# Tuning a nanobody against NlpE from Emticicia

How does a binder grip a surface where greasy and polar chemistry sit side by side? This site on the copper resistance protein NlpE from Emticicia mixes hydrophobic residues on its strands with amides and charges of both signs. A partner has to cover the former while repaying the latter for any water it displaces.

The target sequence: MKNTMLILILSFAYFVAYSQKGGVENEPYSTTSSKPFPSGKDVYGIFEGRGACQELAAVLKREVSADCYKTKWSLYLYQNPDTQAPATYVLEGSFYRQAIRKGNWRMTKGTKSDPDDIVFELEADNQQTIYLMKGDDNVLFFLDNDKNILTGNEHFNYTLNRVQKKLVE

The starting design, a 117-residue nanobody: QVQLQESGGGLVQAGGSLRLSCKASGITFSDSNMTWYRQAPGKERELVALISSSGFTFTVDSVKGRFTISRDNVQNTVYLEMNNLKPEDTAVYYCNAFDLGSDGEYWGQGTQVTVSS

Folding the sequences together gives this model.
Amino acid sequence: MKNTMLILILSFAYFVAYSQKGGVENEPYSTTSSKPFPSGKDVYGIFEGRGACQELAAVLKREVSADCYKTKWSLYLYQNPDTQAPATYVLEGSFYRQAIRKGNWRMTKGTKSDPDDIVFELEADNQQTIYLMKGDDNVLFFLDNDKNILTGNEHFNYTLNRVQKKLVE
Amino acid sequence: QVQLQESGGGLVQAGGSLRLSCKASGITFSDSNMTWYRQAPGKERELVALISSSGFTFTVDSVKGRFTISRDNVQNTVYLEMNNLKPEDTAVYYCNAFDLGSDGEYWGQGTQVTVSS
């Protein structure tokens, strides 16, 4: 295997970038190790999660490569610091690496299972609205366009989990 | 090293009960969202129940009222109490952790639950 040593080097850098710290390849767009999460009263929360690429692409009415198998998302939810009313959001990651998804979000009520569930609606111009059920302050669940909870597939769970980075390195 | 170790699976008659455990090490357990998944033969893995770091619980409709998730932050263990088991509950049950402090996601190896009719 002529690429064994290169694979090891790339695998090491790959692990470092995923596990955080020593992310050297992230210098101009440094890995998360050099870019702290936003904080303050205007931040409702920051969430990360994964999902099955083909299923989420279908929900969002997007075309994706046949070999896309997982998504990785970072969701930034902002609020009015005085009223705590929902304001803007930023969604980065799979589907949005070239054009970060931005817009307004709001809280509504009702999933297919329970009319009292709190639902976050993430709007963006000319794009399918993303629906999330609020579990609590620490977890959100992906919903399909009929507001059914996406419960997972062979490898992925459809949750977004709050990220609590207080210290970076 | 992060480890999630499931236990408590086995063979049980329909209508019976089992309690699954998942003991975690190498994560900040009290600051982790813990989830049980299952995968039946020939089916996709599906979420069964979640308990957040703050104690919020969610259970899918197919097992609501029969399965209960709980956690013990002293023992670093999440539980799935399964009652009134049915043959369609037969699956490998997997523990999943998301460590909110480190942003790490981890899976256990799974434990088999078989419900005979």
């Amino acid at each position: 295997m002529k690429n064994t040593m290169l694979i090891l080097i790339l695998s090491f850098a790959y692990f470092v970038a995923y596990s955080q710290k020593g992310g050297v390849e992230n210098e101009p767009y440094s890995t998360t190790s050099s870019k702290p999460f936003p904080s303050g009263k205007d931040v409702y929360g920051i969430f990360e999660g994964r999902g099955a690429c083909q299923e989420l692409a279908a929900v969002l009415k997007r075309e994706v490569s046949a070999d896309c198998y997982k998504t990785k998302w970072s969701l930034y939810l902002y609020q009015n610091p005085d009223t705590q009313a929902p304001a803007t959001y930023v969604l980065e990651g799979s589907f949005y690496r070239q054009a970060i998804r931005k817009g307004n979000w709001r809280m509504t009520k009702g999933t297919k299972s329970d009319p009292d569930d709190i639902v976050f609606e993430l709007e963006a111009d000319n794009q399918q609205t993303i629906y999330l059920m609020k579990g609590d302050d620490n977890v959100l669940f992906f919903l399909d366009n009929d507001k059914n909870i996406l419960t997972g597939n062979e490898h992925f769970n459809y949750t977004l989990n709050r990220v609590q980075k207080k210290l970076v390195e | 090293q992060v480890q999630l170790q499931e236990s408590g699976g086995g063979l049980v008659q329909a209508g019976g009960s089992l309690r699954l455990s998942c003991k975690a090490s190498g994560i900040t357990f009290s600051d982790s969202n813990m989830t049980w998944y299952r995968q039946a033969p020939g089916k996709e893995r599906e979420l069964v129940a979640l308990i957040s770091s703050s104690g919020f619980t969610f259970t899918v409709d197919s097992v609501k009222g029969r399965f209960t998730i709980s956690r013990d932050n002293v023992q670093n263990t999440v539980y799935l109490e399964m009652n009134n088991l049915k043959p369609e509950d037969t699956a490998v049950y997997y523990c999943n952790a998301f460590d909110l402090g480190s942003d790490g996601e981890y899976w256990g190896q799974g434990t088999q639950v078989t419900v005979s009719s």

Residues are numbered sequentially along each chain, without an antibody numbering scheme. All structures and outcomes here come from computation, with nothing measured at the bench. Each round makes one or two swaps in the nanobody and compares the variant with the running best, initially the starting design.

## Round 1: S52N/L100E

How should S52N/L100E rank against the running best?

Result: Far below it in predicted binding.

In CDR2, Ser52 hydrogen-bonds to the target's Asp136. In CDR3, Leu100 lies against the target's Asn138, Asn161, Arg162 and Gln164. The variant has no reliable pose. A longer side chain at 52 or a partly buried charge at 100 could be responsible, and neither swap is kept.

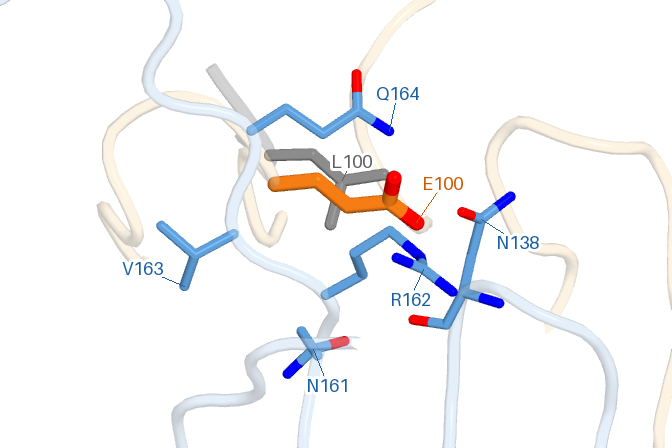
L100E overlaid on the earlier pose near target Asn138, Arg162 and Gln164, with the old side chain gray, the new one orange and target residues blue. Throughout, dashed lines are the polar contacts of just the one model drawn; the text counts only contacts that most of the models share.

## Round 2: L100M

Is L100M predicted to enhance affinity, reduce it or leave it alone?

Result: Enhance it.

Met100 keeps leucine's packing against the target's Asn138, Arg162 and Gln164, along with the backbone hydrogen bond to Gln164, but loses contact with Asn161. The contacts show no obvious gain, though a flexible, unbranched chain may settle more easily here. L100M joins the running best.

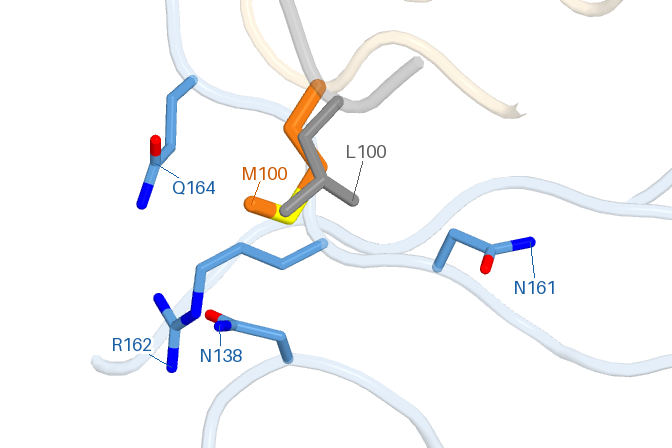
L100M beside target Asn138, Asn161, Arg162 and Gln164.

## Round 3: F56L

Does F56L reduce the binder's modelled affinity?

Result: Yes, sharply.

Phe56 in CDR2 covers the target's Gly135, Asp136, Val139 and Phe141. With leucine, the complex cannot be placed with confidence. Glycine leaves the target backbone exposed, so a flat ring may fit here better than a branched chain. Phe56 stays.

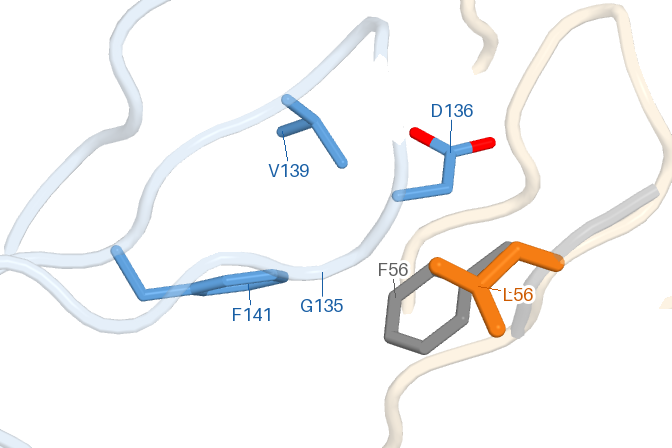
F56L overlaid on the earlier pose by target Gly135, Asp136, Val139 and Phe141.

## Round 4: N33T/L50D

Does N33T/L50D improve the fit to the target?

Result: No, predicted binding is much worse.

Asn33 in CDR1 hydrogen-bonds to the target's Asn161 and the backbone of Asn138, while Leu50 in CDR2 rests on the target's Val139 and Phe141. No convincing pose emerges. Threonine may fail to bridge both partners, and aspartate would put charge against a hydrophobic patch. Both swaps are dropped, with the blame undivided.

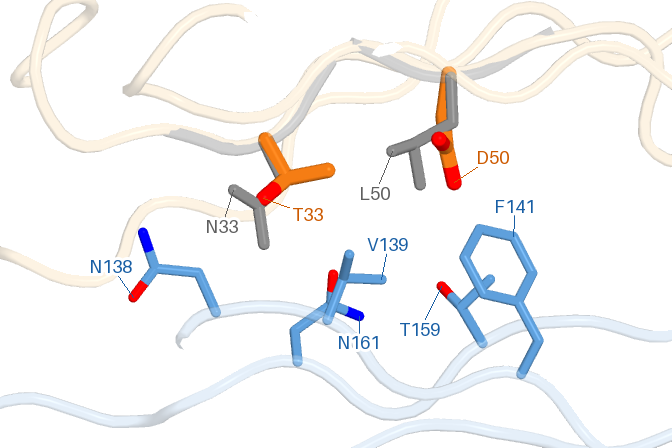
N33T/L50D overlaid on the earlier pose near target Asn138, Val139, Phe141 and Asn161.

## Round 5: F56V

Would F56V make the binder hold the target any differently?

Result: Yes, it is expected to bind far more weakly.

Valine is shorter than leucine and branches next to the backbone, so it probably cannot replace the ring across the target's Gly135, Asp136, Val139 and Phe141. The pose is again uncertain, and Phe56 remains.

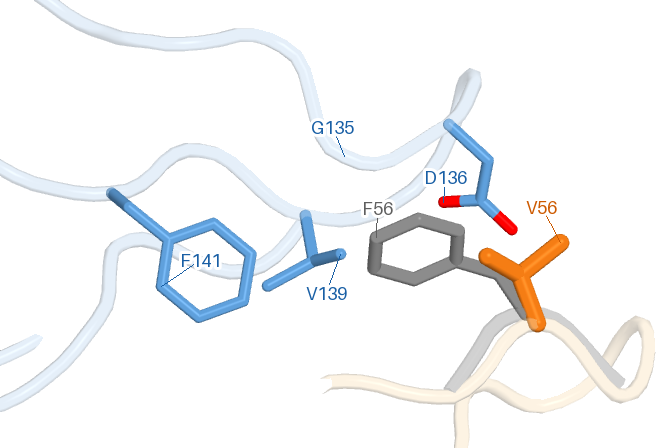
F56V overlaid on the earlier pose by target Gly135, Asp136, Val139 and Phe141.

## Round 6: N33D

Where should N33D stand relative to the running best?

Result: Far below it in computed binding.

Aspartate nearly matches asparagine in shape, yet the variant yields no dependable pose. Asn33 can donate hydrogen bonds as well as accept them, whereas a carboxylate only accepts. That likely breaks the link to the target's Asn138 backbone and may disturb the one to Asn161. Asn33 stays.

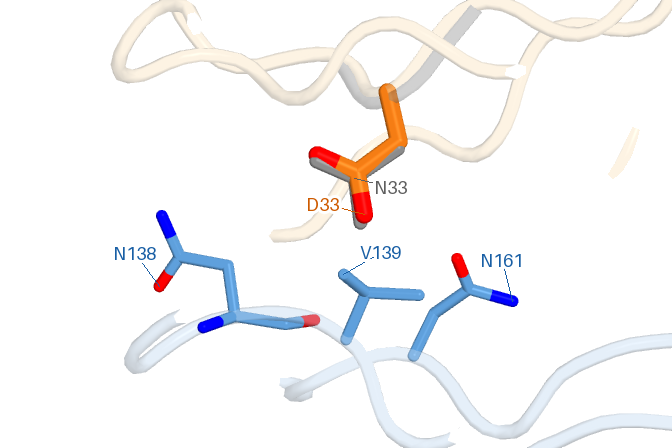
N33D overlaid on the earlier pose beside target Asn138, Val139 and Asn161.

## Round 7: L50A

Is L50A predicted to be affinity-enhancing, affinity-reducing or neutral?

Result: Affinity-reducing.

Leu50 reaches both Val139 and Phe141 on the target, but alanine reaches only Phe141, presumably leaving a gap. A new hydrogen bond from the binder's Asp61 to the target's Ser113 does not make up the difference. Leu50 is retained.

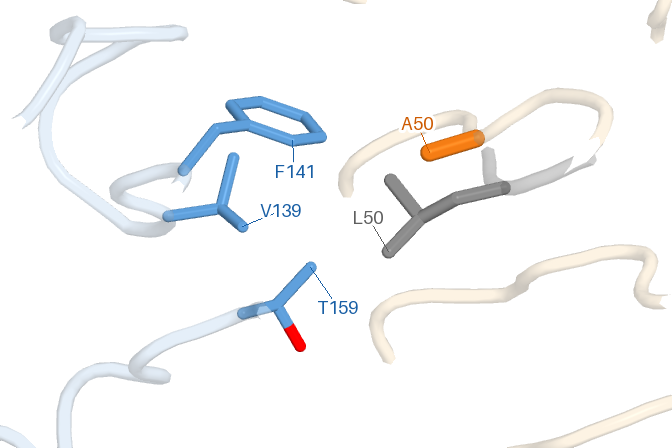
L50A near target Val139, Phe141 and Thr159.

## Round 8: F56G

Does F56G lower predicted affinity?

Result: Yes, it appears to fall.

Of the ring's four target partners, Gly56 only grazes Asp136. The pose shifts, and the binder's Asp103 loses a salt bridge to the target's Lys165. Glycine costs less than leucine or valine, so size alone cannot explain this position; the shift may offer partial relief. The swap is discarded.

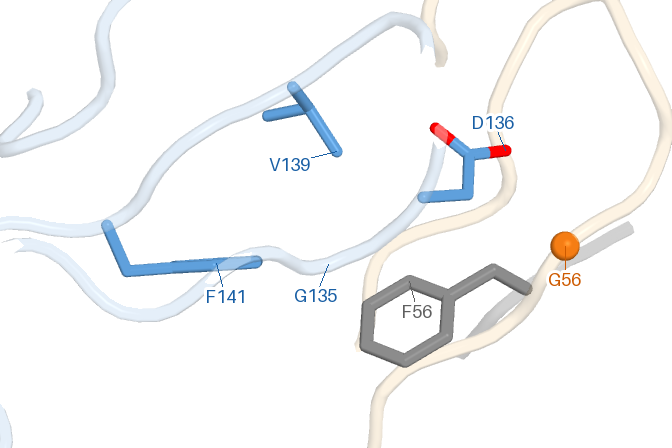
F56G by target Gly135, Asp136, Val139 and Phe141.

## Round 9: N33H/E105R

Does N33H/E105R make the interface more complementary?

Result: No, modelled binding deteriorates badly.

Histidine puts a bulkier ring where Asn33 bridges the target's Asn138 and Asn161. In CDR3, Glu105 forms a salt bridge with the target's Arg50, and arginine would turn that attraction into repulsion. Either could explain why no trustworthy pose is found. Neither is carried forward.

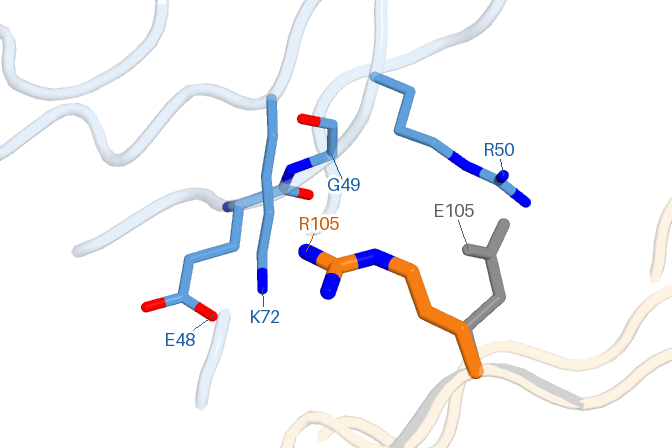
E105R overlaid on the earlier pose near target Glu48, Arg50 and Lys72.

## Round 10: F58Q/F98A

Would F58Q/F98A change how tightly the binder holds on?

Result: Yes, the predicted grip is far weaker.

Phe58 in CDR2 sits against the target's Met133, Phe141 and Ile149, and Phe98 in CDR3 against its Asn161 and Val163. One ring becomes polar and the other shrinks to a methyl group. The variant has no clear pose, plausibly from lost packing at either site or both. The two rings stay.

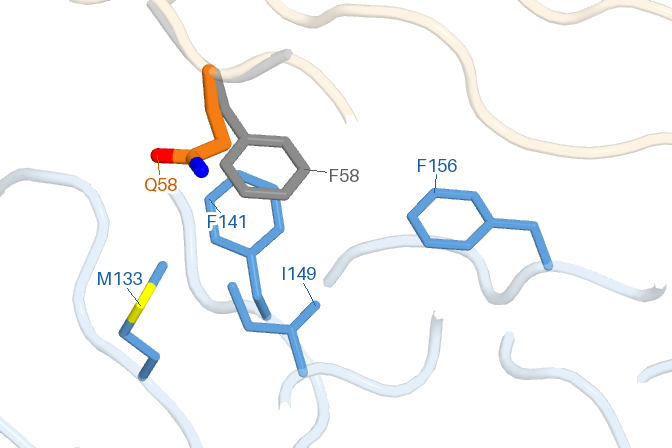
F58Q overlaid on the earlier pose among target Met133, Phe141, Ile149 and Phe156.

## Round 11: F56L/G101N

How should F56L/G101N compare with the running best?

Result: Below it in predicted binding.

Leu56 still touches the target's Gly135 and Asp136 but loses Val139 and Phe141. Asn101 in CDR3, like the glycine before it, only brushes the target's Gln164 and Lys165. The binder's framework Tyr37 gains packing and a backbone hydrogen bond at the target's Phe156. G101N seems to soften the loss seen with F56L alone, though its own contacts do not show why. The pair is dropped.

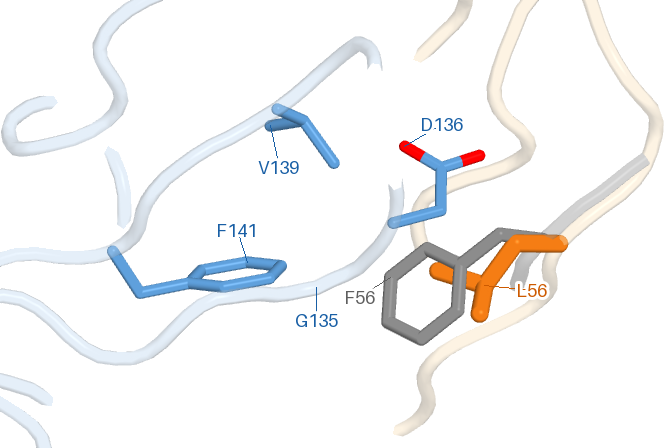
F56L beside target Gly135, Asp136, Val139 and Phe141.

## Round 12: S52Y/E105M

Should S52Y/E105M raise, lower or preserve computed affinity?

Result: Lower it greatly.

Tyrosine may crowd the spot where little Ser52 bonds to the target's Asp136, and neutral methionine cannot replace Glu105's salt bridge to the target's Arg50. With two changes and no credible pose, the cause remains open. Both are rejected.

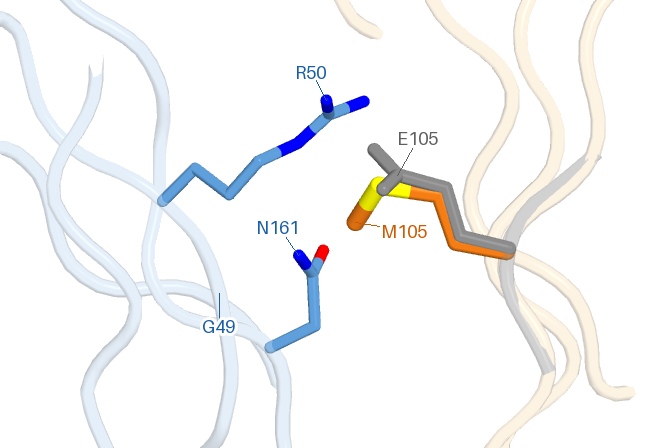
E105M overlaid on the earlier pose near target Gly49, Arg50 and Asn161.

## Round 13: F56Y

Does F56Y weaken predicted binding?

Result: No, affinity seems to increase.

Tyr56 preserves the ring's packing on the target's Gly135, Asp136, Val139 and Phe141, and the binder's framework Glu44 gains contact with the target's Glu154. No hydrogen bond appears for the added hydroxyl, so the contacts leave the gain largely unexplained. F56Y enters the running best alongside L100M.

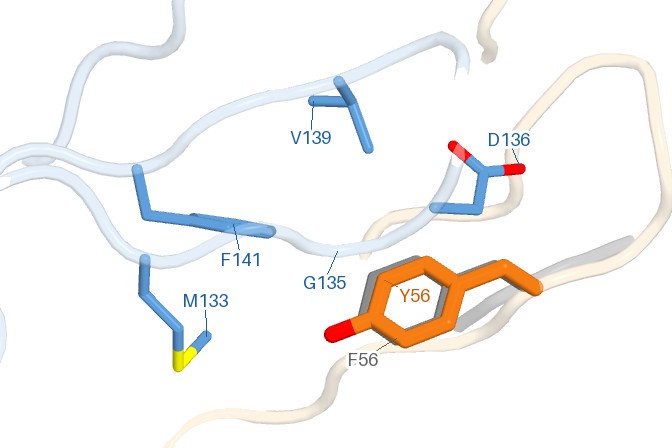
F56Y among target Met133, Gly135, Asp136, Val139 and Phe141.

## Round 14: F58L

Does F58L give a better match to the target's surface?

Result: No, binding is predicted to worsen.

Phe58 spans the target's Met133, Phe141 and Ile149, whereas leucine keeps only Phe141. Nearby, the binder's Ser54 switches its hydrogen bond from the target's Asp136 to Asn138. This patch seems to need the ring's reach as well as its hydrophobicity, and Phe58 stays.

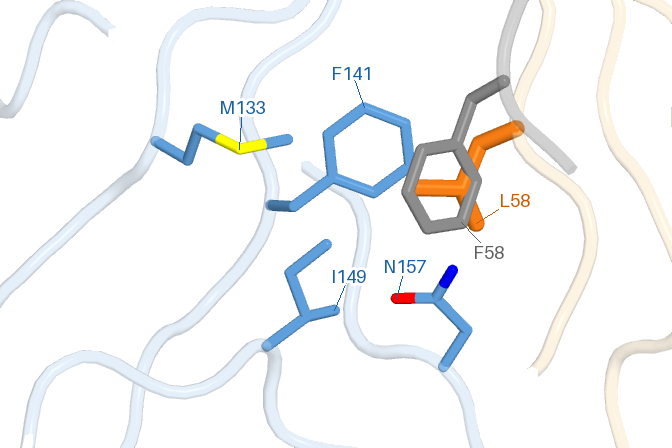
F58L near target Met133, Phe141, Ile149 and Asn157.

## Round 15: N33Y/S102L

Would N33Y/S102L bind any differently from the running best?

Result: Yes, far more weakly in the prediction.

Ser102 in CDR3 only skims the target's Pro28, while Asn33 holds two hydrogen bonds, to the target's Asn138 and Asn161. No pose is well supported. Bulky Tyr33 is the likelier cause given the other swaps at 33, but Leu102 cannot be cleared. Neither is kept.

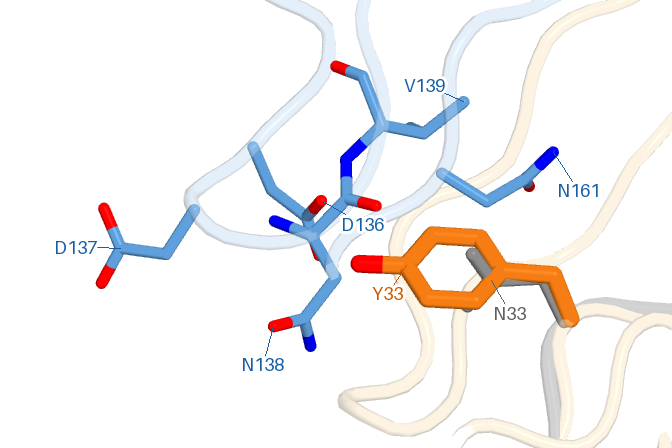
N33Y overlaid on the earlier pose near target Asp136, Asn138, Val139 and Asn161.

## Round 16: G101I/D103G

How should G101I/D103G rank against the running best?

Result: Above it in predicted binding.

Gly101 makes only a glancing contact with the target's Lys165, whereas Ile101 packs against its Gln164. Asp103 has a salt bridge to Lys165 and rests on the target's Val163, but also sits near the like-charged Glu48. Gly103 removes that charge and only brushes Val163 and Lys165. New packing, relieved repulsion or both may outweigh the lost bridge. The swaps are kept together.

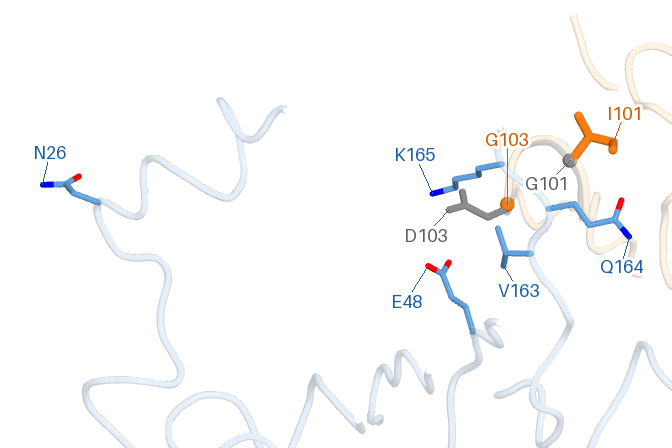
G101I/D103G near target Glu48, Val163, Gln164 and Lys165.

## The resulting design

The best design overall carries F56Y/L100M/G101I/D103G. It has a confidently modelled interface and is predicted to bind far better than the start.

Its sequence: QVQLQESGGGLVQAGGSLRLSCKASGITFSDSNMTWYRQAPGKERELVALISSSGYTFTVDSVKGRFTISRDNVQNTVYLEMNNLKPEDTAVYYCNAFDMISGGEYWGQGTQVTVSS

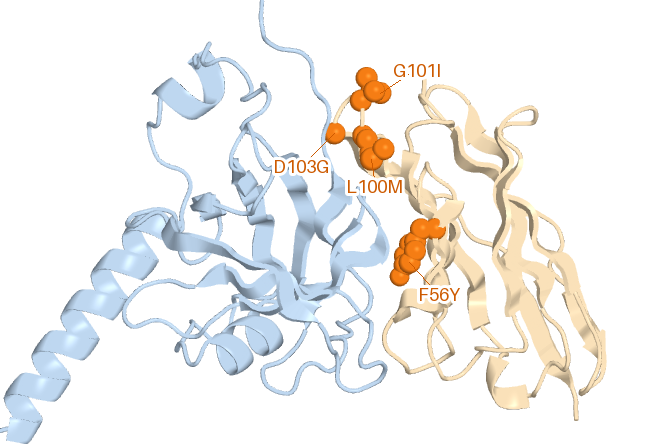
The whole final complex, with the target pale blue, the binder pale orange and the side chains that differ from the start as orange spheres.

## What this target wants from a binder

The predictions favor broad hydrophobic cover from CDR2 around the target's Phe141. That means an aromatic ring at binder position 56, preferably tyrosine, with phenylalanine at 58 and leucine at 50. Smaller side chains fare worse at all three.

They also favor keeping the binder's polar anchors: Asn33 to the target's Asn138 and Asn161, Ser52 to Asp136, and Glu105 to Arg50. The evidence is most direct for Asn33, since the other two change only in paired swaps.

Along the target's Asn161 to Lys165, the favored CDR3 keeps Phe98, also changed only in a pair, and uses flexible Met100, with Ile101 and Gly103 as a unit. The predictions argue against trimming the CDR2 rings or replacing the amide at 33, and more tentatively against putting charge on the hydrophobic patch, crowding position 52 or giving up the acid opposite the target's Arg50.